Shaping a nanobody against a STAS/SEC14 domain protein

The surface our nanobody covers is a patch of helices and neighbouring loops, with a mix of nonpolar and charged side chains. It belongs to a STAS/SEC14 domain-containing protein from Geobacter sp. FeAm09. None of these binders has been made or assayed, and all structures and outcomes are computed.

The target sequence: MTILPHVHDTRSLTVFTAKGELTFDGQMAALRDFYNGTPTADVIWDLRMTSGNRISVVELRKIVVFIKQYADRRPPGRTALVSADNLDFGWGRVVEMYAEIENLPWHIRTFSSMSEATRWING

The starting nanobody: QVQLQESGGGLVQAGGSLRLSCKASGIDEPFDLSTWYRQAPGKERELVALIDIEGVSRTVDSVKGRFTISRDNVQNTVYLEMNNLKPEDTAVYYCNARLDSRNEHYWGQGTQVTVSS

Predicted starting complex, target first:
């Protein structure tokens, strides 16, 4: 699994491009690097090249709890999840709800295209 | 093998109540996550509520205060209590359940809920 960040220089935006299967270890590595660096207010997770999801429910909860520890270090903003797979849409919706349960300070929404996600980030 | 069966749907007048059940068979362990979705004609399937193995639950804003999700681990059953039903709640309701040990999701066949005005 490969997750590569790209910081957009004009918009305080980080784009993560994921390939292969999503794994807990890969996701945590990307998140640790992001939050231990200088987190941007806006984030896009581009999951269109993923082949599946190996992240368990317990692991998802651990991810959300980890992110919550850094809530004060990231400026308020938006996180977009971009997936072309209908099953990933369902999982993206579950991620949105766990973020709400934990009261994360940024908005998370799931989209089927990068253009829709970028538009939401900009609007 | 593992099967989910929804029941409890039907026709009800606006303001009425229904209780949906999702009973699992072919499994000896509780699901890590259970979710109710609904799909109205001509619309995409939408998440309605979730409950996890630790009892953490949430409903979407459009049904907050009207719908309650619960689970009975002894019966391997998940419930959706629907109160103060509105015509816009008309949909086929699907349960979904996740087993982390198998990295699998299971779907029921759905149950129709029709709310007449």
């Amino acid at each position: 699994m490969t997750i590569l960040p790209h910081v957009h220089d004009t918009r305080s935006l980080t784009v993560f491009t994921a390939k292969g299967e999503l794994t807990f270890d890969g996701q945590m590595a990307a998140l640790r690097d992001f939050y231990n660096g200088t987190p941007t207010a806006d984030v896009i997770w581009d999951l269109r090249m993923t082949s599946g999801n190996r992240i368990s429910v317990v692991e998802l909860r651990k991810i959300v709890v980890f992110i919550k520890q850094y809530a004060d270090r990231r400026p308020p903003g938006r996180t977009a999840l971009v997936s072309a797979d209908n099953l990933d849409f369902g999982w993206g919706r579950v991620v949105e709800m766990y973020a709400e349960i934990e009261n994360l300070p940024w908005h998370i929404r799931t989209f089927s295209s990068m253009s829709e996600a970028t538009r939401w980030i900009n609007g | 093998q593992v099967q989910l069966q929804e029941s409890g749907g039907g026709l009800v007048q606006a303001g009425g109540s229904l209780r949906l059940s999702c009973k699992a068979s072919g499994i000896d362990e509780p699901f890590d996550l259970s979710t109710w979705y609904r799909q109205a004609p001509g619309k995409e399937r939408e998440l309605v509520a979730l409950i996890d193995i630790e009892g953490v639950s949430r409903t979407v804003d459009s049904v907050k205060g009207r719908f309650t999700i619960s689970r009975d681990n002894v019966q391997n059953t998940v419930y959706l209590e629907m109160n103060n039903l509105k015509p816009e709640d008309t949909a086929v309701y699907y349960c979904n359940a996740r087993l982390d040990s198998r990295n699998e999701h299971y779907w029921g066949q759905g149950t129709q809920v029709t709310v007449s005005s």

Numbering runs sequentially along each chain, rather than by an antibody scheme. Each candidate is an edited copy of the parent, the best binder design so far.

Binder E54, in CDR2, forms a salt bridge with target R61, while binder R98, in CDR3, grazes target I55, S56 and V57. How does E54R+R98P look for binding?

Result: Very poor; predicted binding deteriorates sharply, and the candidate cannot be placed reliably on the target. Arginine may repel target R61, and proline may distort CDR3, but their effects cannot be separated here.

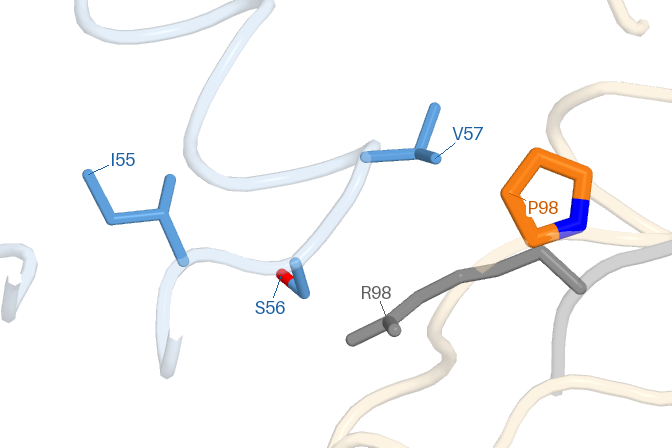
The R98P edit beside target I55, S56 and V57, with the old side chain gray, the new one orange and target residues blue. The close-ups each come from a single predicted structure, whose polar contacts are dashed; the discussion ignores those that don't recur across predictions.

Binder H105, in CDR3, rests against target W91. Is the effect of H105W on affinity positive, negative, or null?

Result: Negative, by prediction. Tryptophan still meets target W91, but binder L50 loses touch with target V94. The larger ring may disturb nearby packing without finding a new partner.

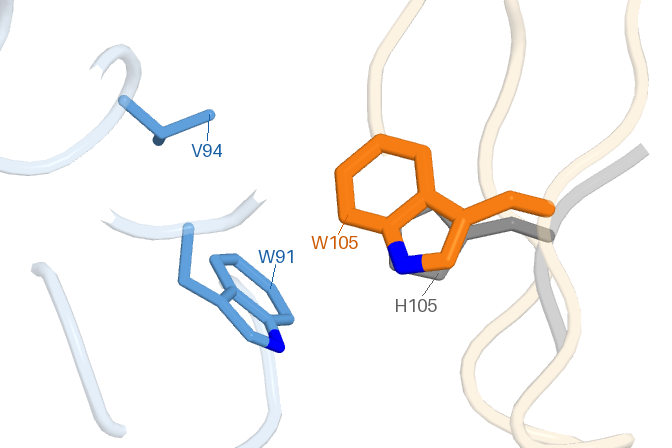
H105W with target W91 and V94.

Return to binder R98 and its faint contact with target I55, S56 and V57. Briefly: R98L and binding?

Result: Essentially no predicted effect, so the parent stays. Leucine just brushes target V57, and the binder shifts. Binder V56 gains target M97 and Y98, and binder R58 pairs with target E96, but other contacts go, including the salt bridge from binder D52 to target R61. Gains and losses may roughly cancel.

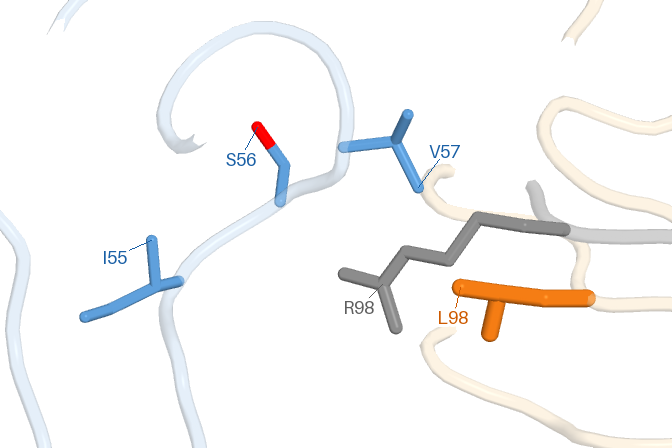
R98L with target I55, S56 and V57.

Binder R58, in CDR2, lies across target M97, E100 and I101, forming a salt bridge with that glutamate. How does R58N look?

Result: Promising: predicted binding improves, and R58N is carried forward. Asparagine stays against target M97 and I101 and hydrogen bonds to target E100 and the M97 backbone. A short amide reaching the main chain seems to outweigh both the lost salt bridge and a new like-charge approach between binder D61 and target E100.

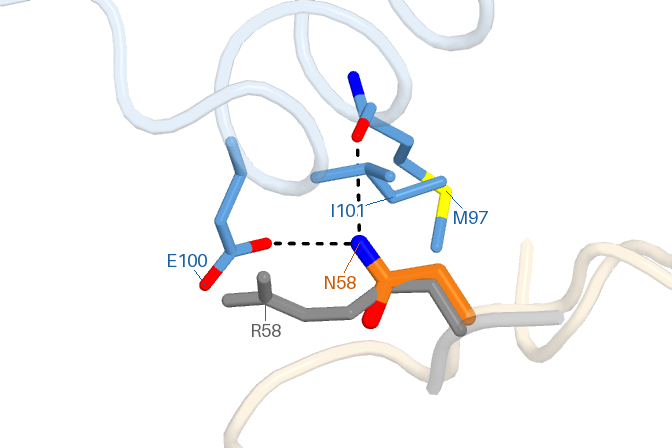
R58N with target M97, E100 and I101.

Binder L33, in CDR1, nestles against target V57 and V94. Is the effect of L33F positive, negative, or null?

Result: Strongly negative for predicted affinity. No trustworthy placement emerges, so there are no new contacts to read. A rigid ring may be too bulky for the space beside these valines.

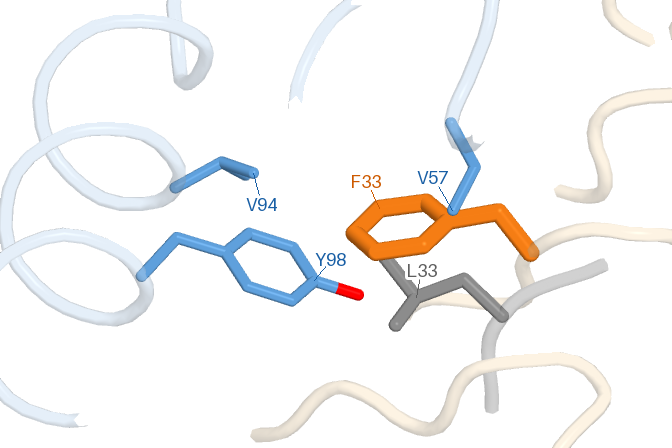
L33F with target V57, V94 and Y98.

Take binder L33 again, against the same valines, together with binder R98, which skims target I55 and V57. Briefly: L33V+R98S and binding?

Result: Impairs it severely in the model, leaving the bound arrangement uncertain. Since R98L is tolerated, suspicion falls on valine being too short to replace leucine, though this pair does not isolate it.

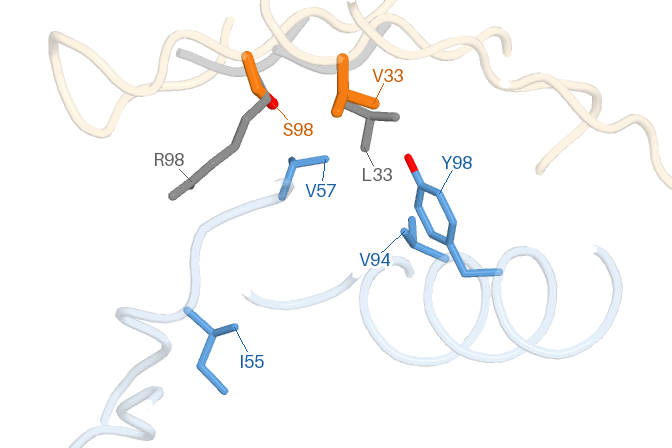
L33V+R98S laid onto the earlier design's pose, with target I55, V57, V94 and Y98.

Binder D52, in CDR2, makes a salt bridge with target R61 and a hydrogen bond to target Y98. How does D52E look for binding?

Result: Poor; computed binding deteriorates. Glutamate keeps those interactions and leans on target Y98, but the binder moves. Despite new contacts, such as binder E44 pairing with target R93, binder L50 loses target V94, binder V56 loses target I101, and binder N58 loses its backbone hydrogen bond. The extra methylene probably pushes CDR2 out of register.

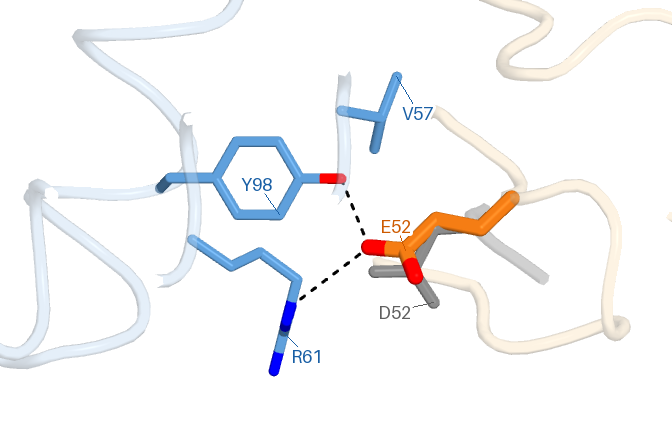
D52E with target V57, R61 and Y98.

Binder L50, also in CDR2, covers target V94 and M97. Is L50V positive, negative, or null for affinity?

Result: Negative, as modelled. Valine reaches only target M97, and binder N58 loses its hydrogen bond to that residue's backbone. The shorter side chain likely leaves this nonpolar patch underfilled.

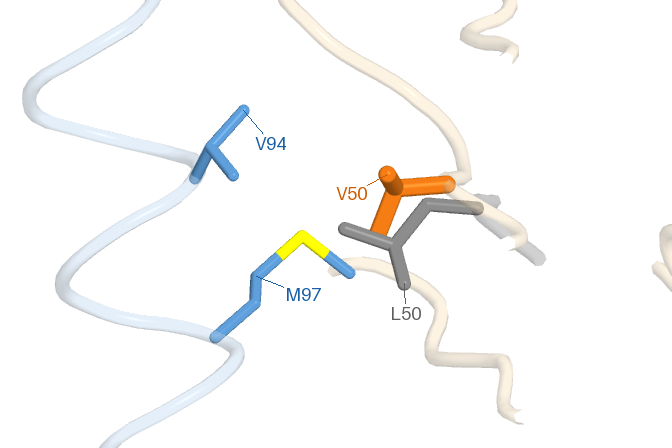
L50V with target V94 and M97.

Binder N58 touches target M97 and I101 and hydrogen bonds to target E100 and the M97 backbone. What does N58Y do to binding?

Result: Impairs it, by prediction. Tyrosine contacts the same residues and still bonds to target E100, while binder Y37 gains target F89. The backbone hydrogen bond is gone, however, which again suggests why asparagine suits this position.

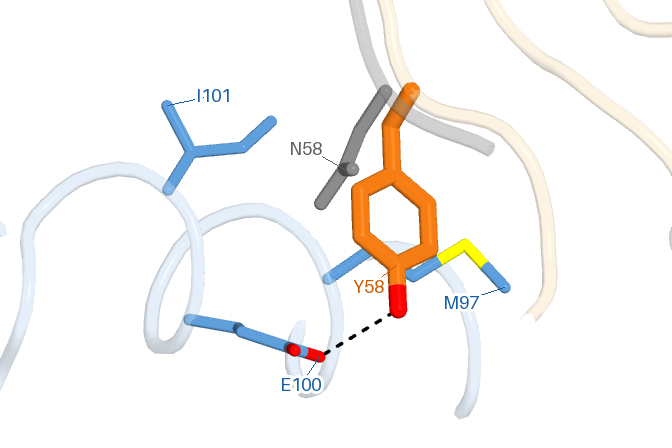
N58Y with target M97, E100 and I101.

Binder N103, in CDR3, only grazes target N53 and R54. How does N103R look?

Result: Promising: modelled binding improves, and this candidate becomes the parent. Arginine forms a salt bridge with target E21 and lies along target R54, despite their like charges. Elsewhere, binder Y37 meets target F89, and binder R98 pairs with target D88. The benefit may come partly from longer reach and partly from those other residues settling onto the target's loop.

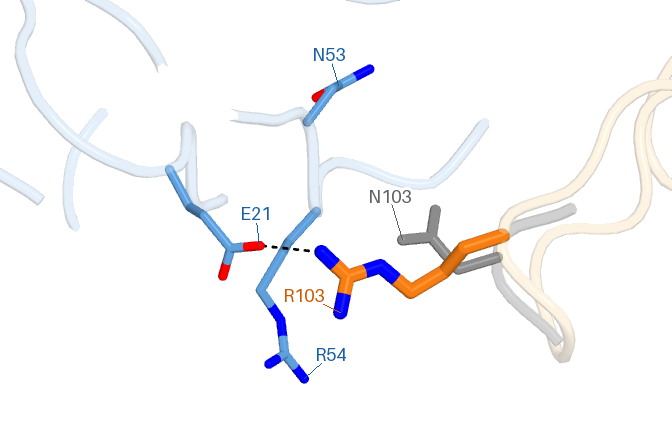
N103R with target E21, N53 and R54.

Binder L33 sits against target V57 and V94, and binder N58 engages target M97, E100 and I101. Is the effect of L33A+N58I positive, negative, or null?

Result: Strongly negative for computed affinity, with no dependable bound structure. Alanine removes most of a nonpolar side chain, and isoleucine cannot make the amide's hydrogen bonds. Either or both could be responsible.

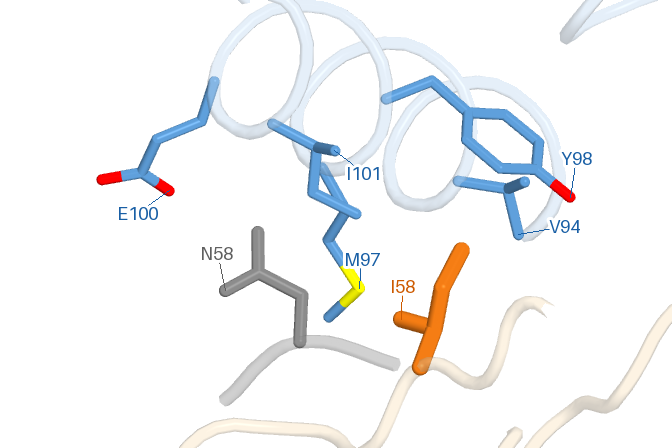
N58I with target V94, M97, Y98, E100 and I101.

In the current parent, binder E54 simply rests against target R61, while binder T59, also in CDR2, lightly touches target M97 and E100. Briefly: E54D+T59Y and binding?

Result: Improves it in the prediction, and both edits are carried forward. Aspartate forms a salt bridge with target R61, while tyrosine stays as peripheral as threonine. Binder R98 gains a hydrogen bond to the backbone of target F89, and binder V60 loses touch with target M97. A better placed carboxylate is a plausible reason, but neither edit is tried alone.

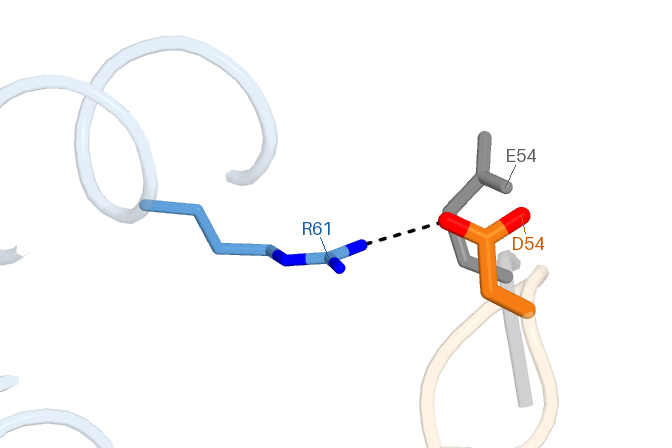
E54D with target R61.

Binder R98 now lies against target V57 and W91, pairs with target D88 and bonds to the backbone of target F89. How does R98Y look for binding?

Result: Very poor; predicted binding falls steeply. Tyrosine retains only target V57, and binder framework residues R45 and W107 lose target F89. Arginine, replaceable by leucine when it was hardly engaged, appears to have become an anchor in this parent.

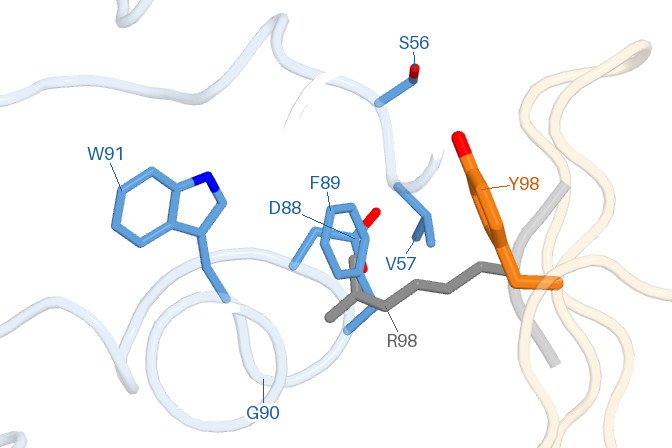
R98Y with target V57, D88, F89 and W91.

Start again from binder R98 and its contacts with target V57, D88, F89 and W91. Is R98F positive, negative, or null?

Result: Strongly negative for expected affinity. Phenylalanine touches only target V57, the binder shifts, and the same framework contacts vanish. Neither aromatic ring seems able to stand in for a positive group that engages both an acid and the nearby backbone.

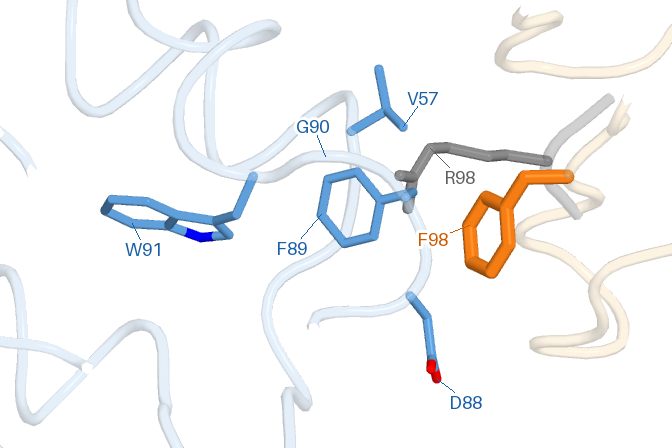
R98F with target V57, D88, F89 and W91.

Binder D100, in CDR3, touches target S56 and hydrogen bonds to the backbone of target V57. What does D100F do to binding?

Result: Impairs it greatly in the model, and no convincing complex forms. Phenylalanine cannot replace the carboxylate's hydrogen bond, and its bulk may not fit so near the target's main chain.

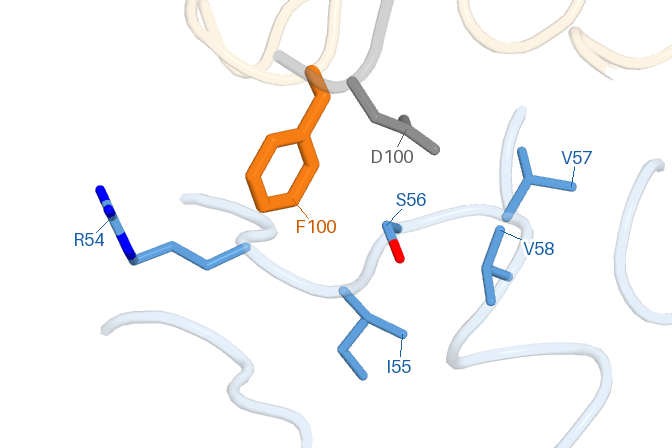
D100F with target R54 through V58.

Binder D32, in CDR1, leans on target V57, while binder D52 holds target R61 and Y98. How does D32N+D52A look?

Result: Very poor; computed binding deteriorates badly. Asparagine keeps its contact, but alanine only skims target V57, M97 and Y98. The binder shifts, and although its D54 now bonds to target Y98, its L33, R45 and L47 lose target V57, F89 and M97, respectively. Losing the binder's D52 carboxylate is the more visible explanation, but D32N may contribute.

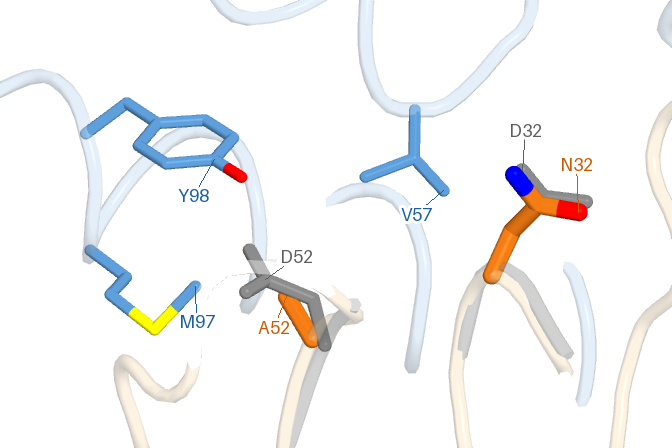
D32N+D52A with target V57, M97 and Y98, the old binder laid onto the new pose.

Consider binder D32 alone, resting on target V57. Is the effect of D32G positive, negative, or null?

Result: Strongly negative for predicted affinity. Glycine scarcely reaches target V57, binder L47 loses target R93, and binder R98 loses its hydrogen bond to target F89. Such scattered losses suggest that glycine loosens CDR1 and unsettles the wider interface.

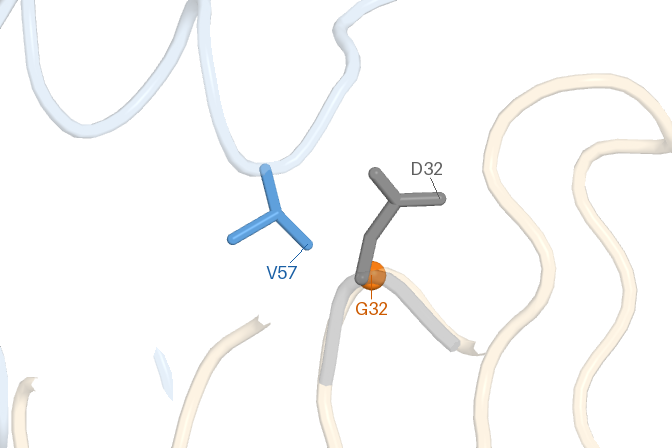
D32G with target V57.

Binder D52 has its salt bridge to target R61 and its hydrogen bond to target Y98. Briefly: D52Y and binding?

Result: Impairs it severely, as modelled. Tyrosine lies against target V57, R61 and Y98 but makes neither polar interaction. The binder shifts, its E44 pairing with target R93 while its V56 leaves target I101 and its N58 leaves target M97. Taken with glutamate and alanine, this suggests the position needs both negative charge and short reach.

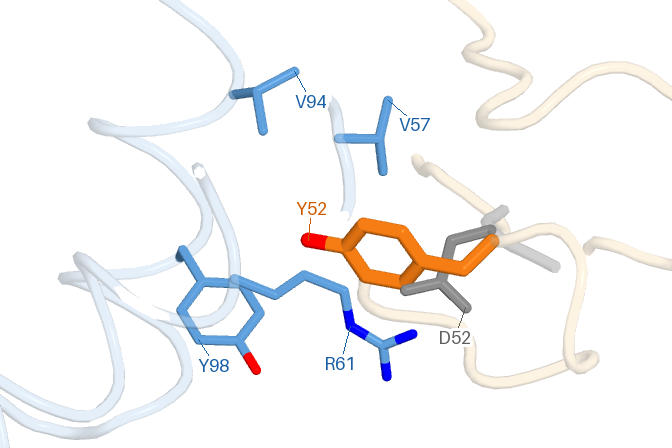
D52Y with target V57, R61, V94 and Y98.

The best design overall carries E54D+R58N+T59Y+N103R. It is predicted to bind far better than the starting nanobody, and its interface is modelled with confidence.

Its sequence: QVQLQESGGGLVQAGGSLRLSCKASGIDEPFDLSTWYRQAPGKERELVALIDIDGVSNYVDSVKGRFTISRDNVQNTVYLEMNNLKPEDTAVYYCNARLDSRREHYWGQGTQVTVSS

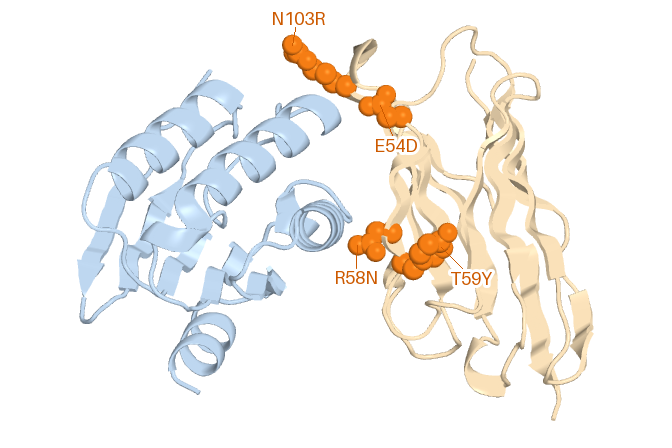
The whole final complex, with the target pale blue, the binder pale orange and the side chains that differ from the start as orange spheres.

So what does this target want from a binder? Over target V57, V94 and M97, the predictions favor leucines at binder positions 33 and 50, with D32 kept beside them. Facing target R61, they favor short acids: aspartate at binder 52, which also bonds to target Y98, and aspartate at binder 54, supported only in combination with T59Y. At binder 58 they favor asparagine, which reaches both target E100 and the M97 backbone.

In CDR3, the predictions favor binder D100 against the backbone of target V57, and binder R98 engaging target D88 and F89 while framework Y37, R45 and W107 gather around that phenylalanine. They also favor arginine at binder 103, although its salt bridge to target E21 does not persist in the final model.

They disfavor aromatic replacements at binder 33, 52, 58, 98 and 100, a larger ring at 105, a shorter side chain at 50, a longer acid at 52 and glycine at 32. Across this surface, predicted binding benefits from side chains of matching length that preserve hydrogen bonds to the target's backbone.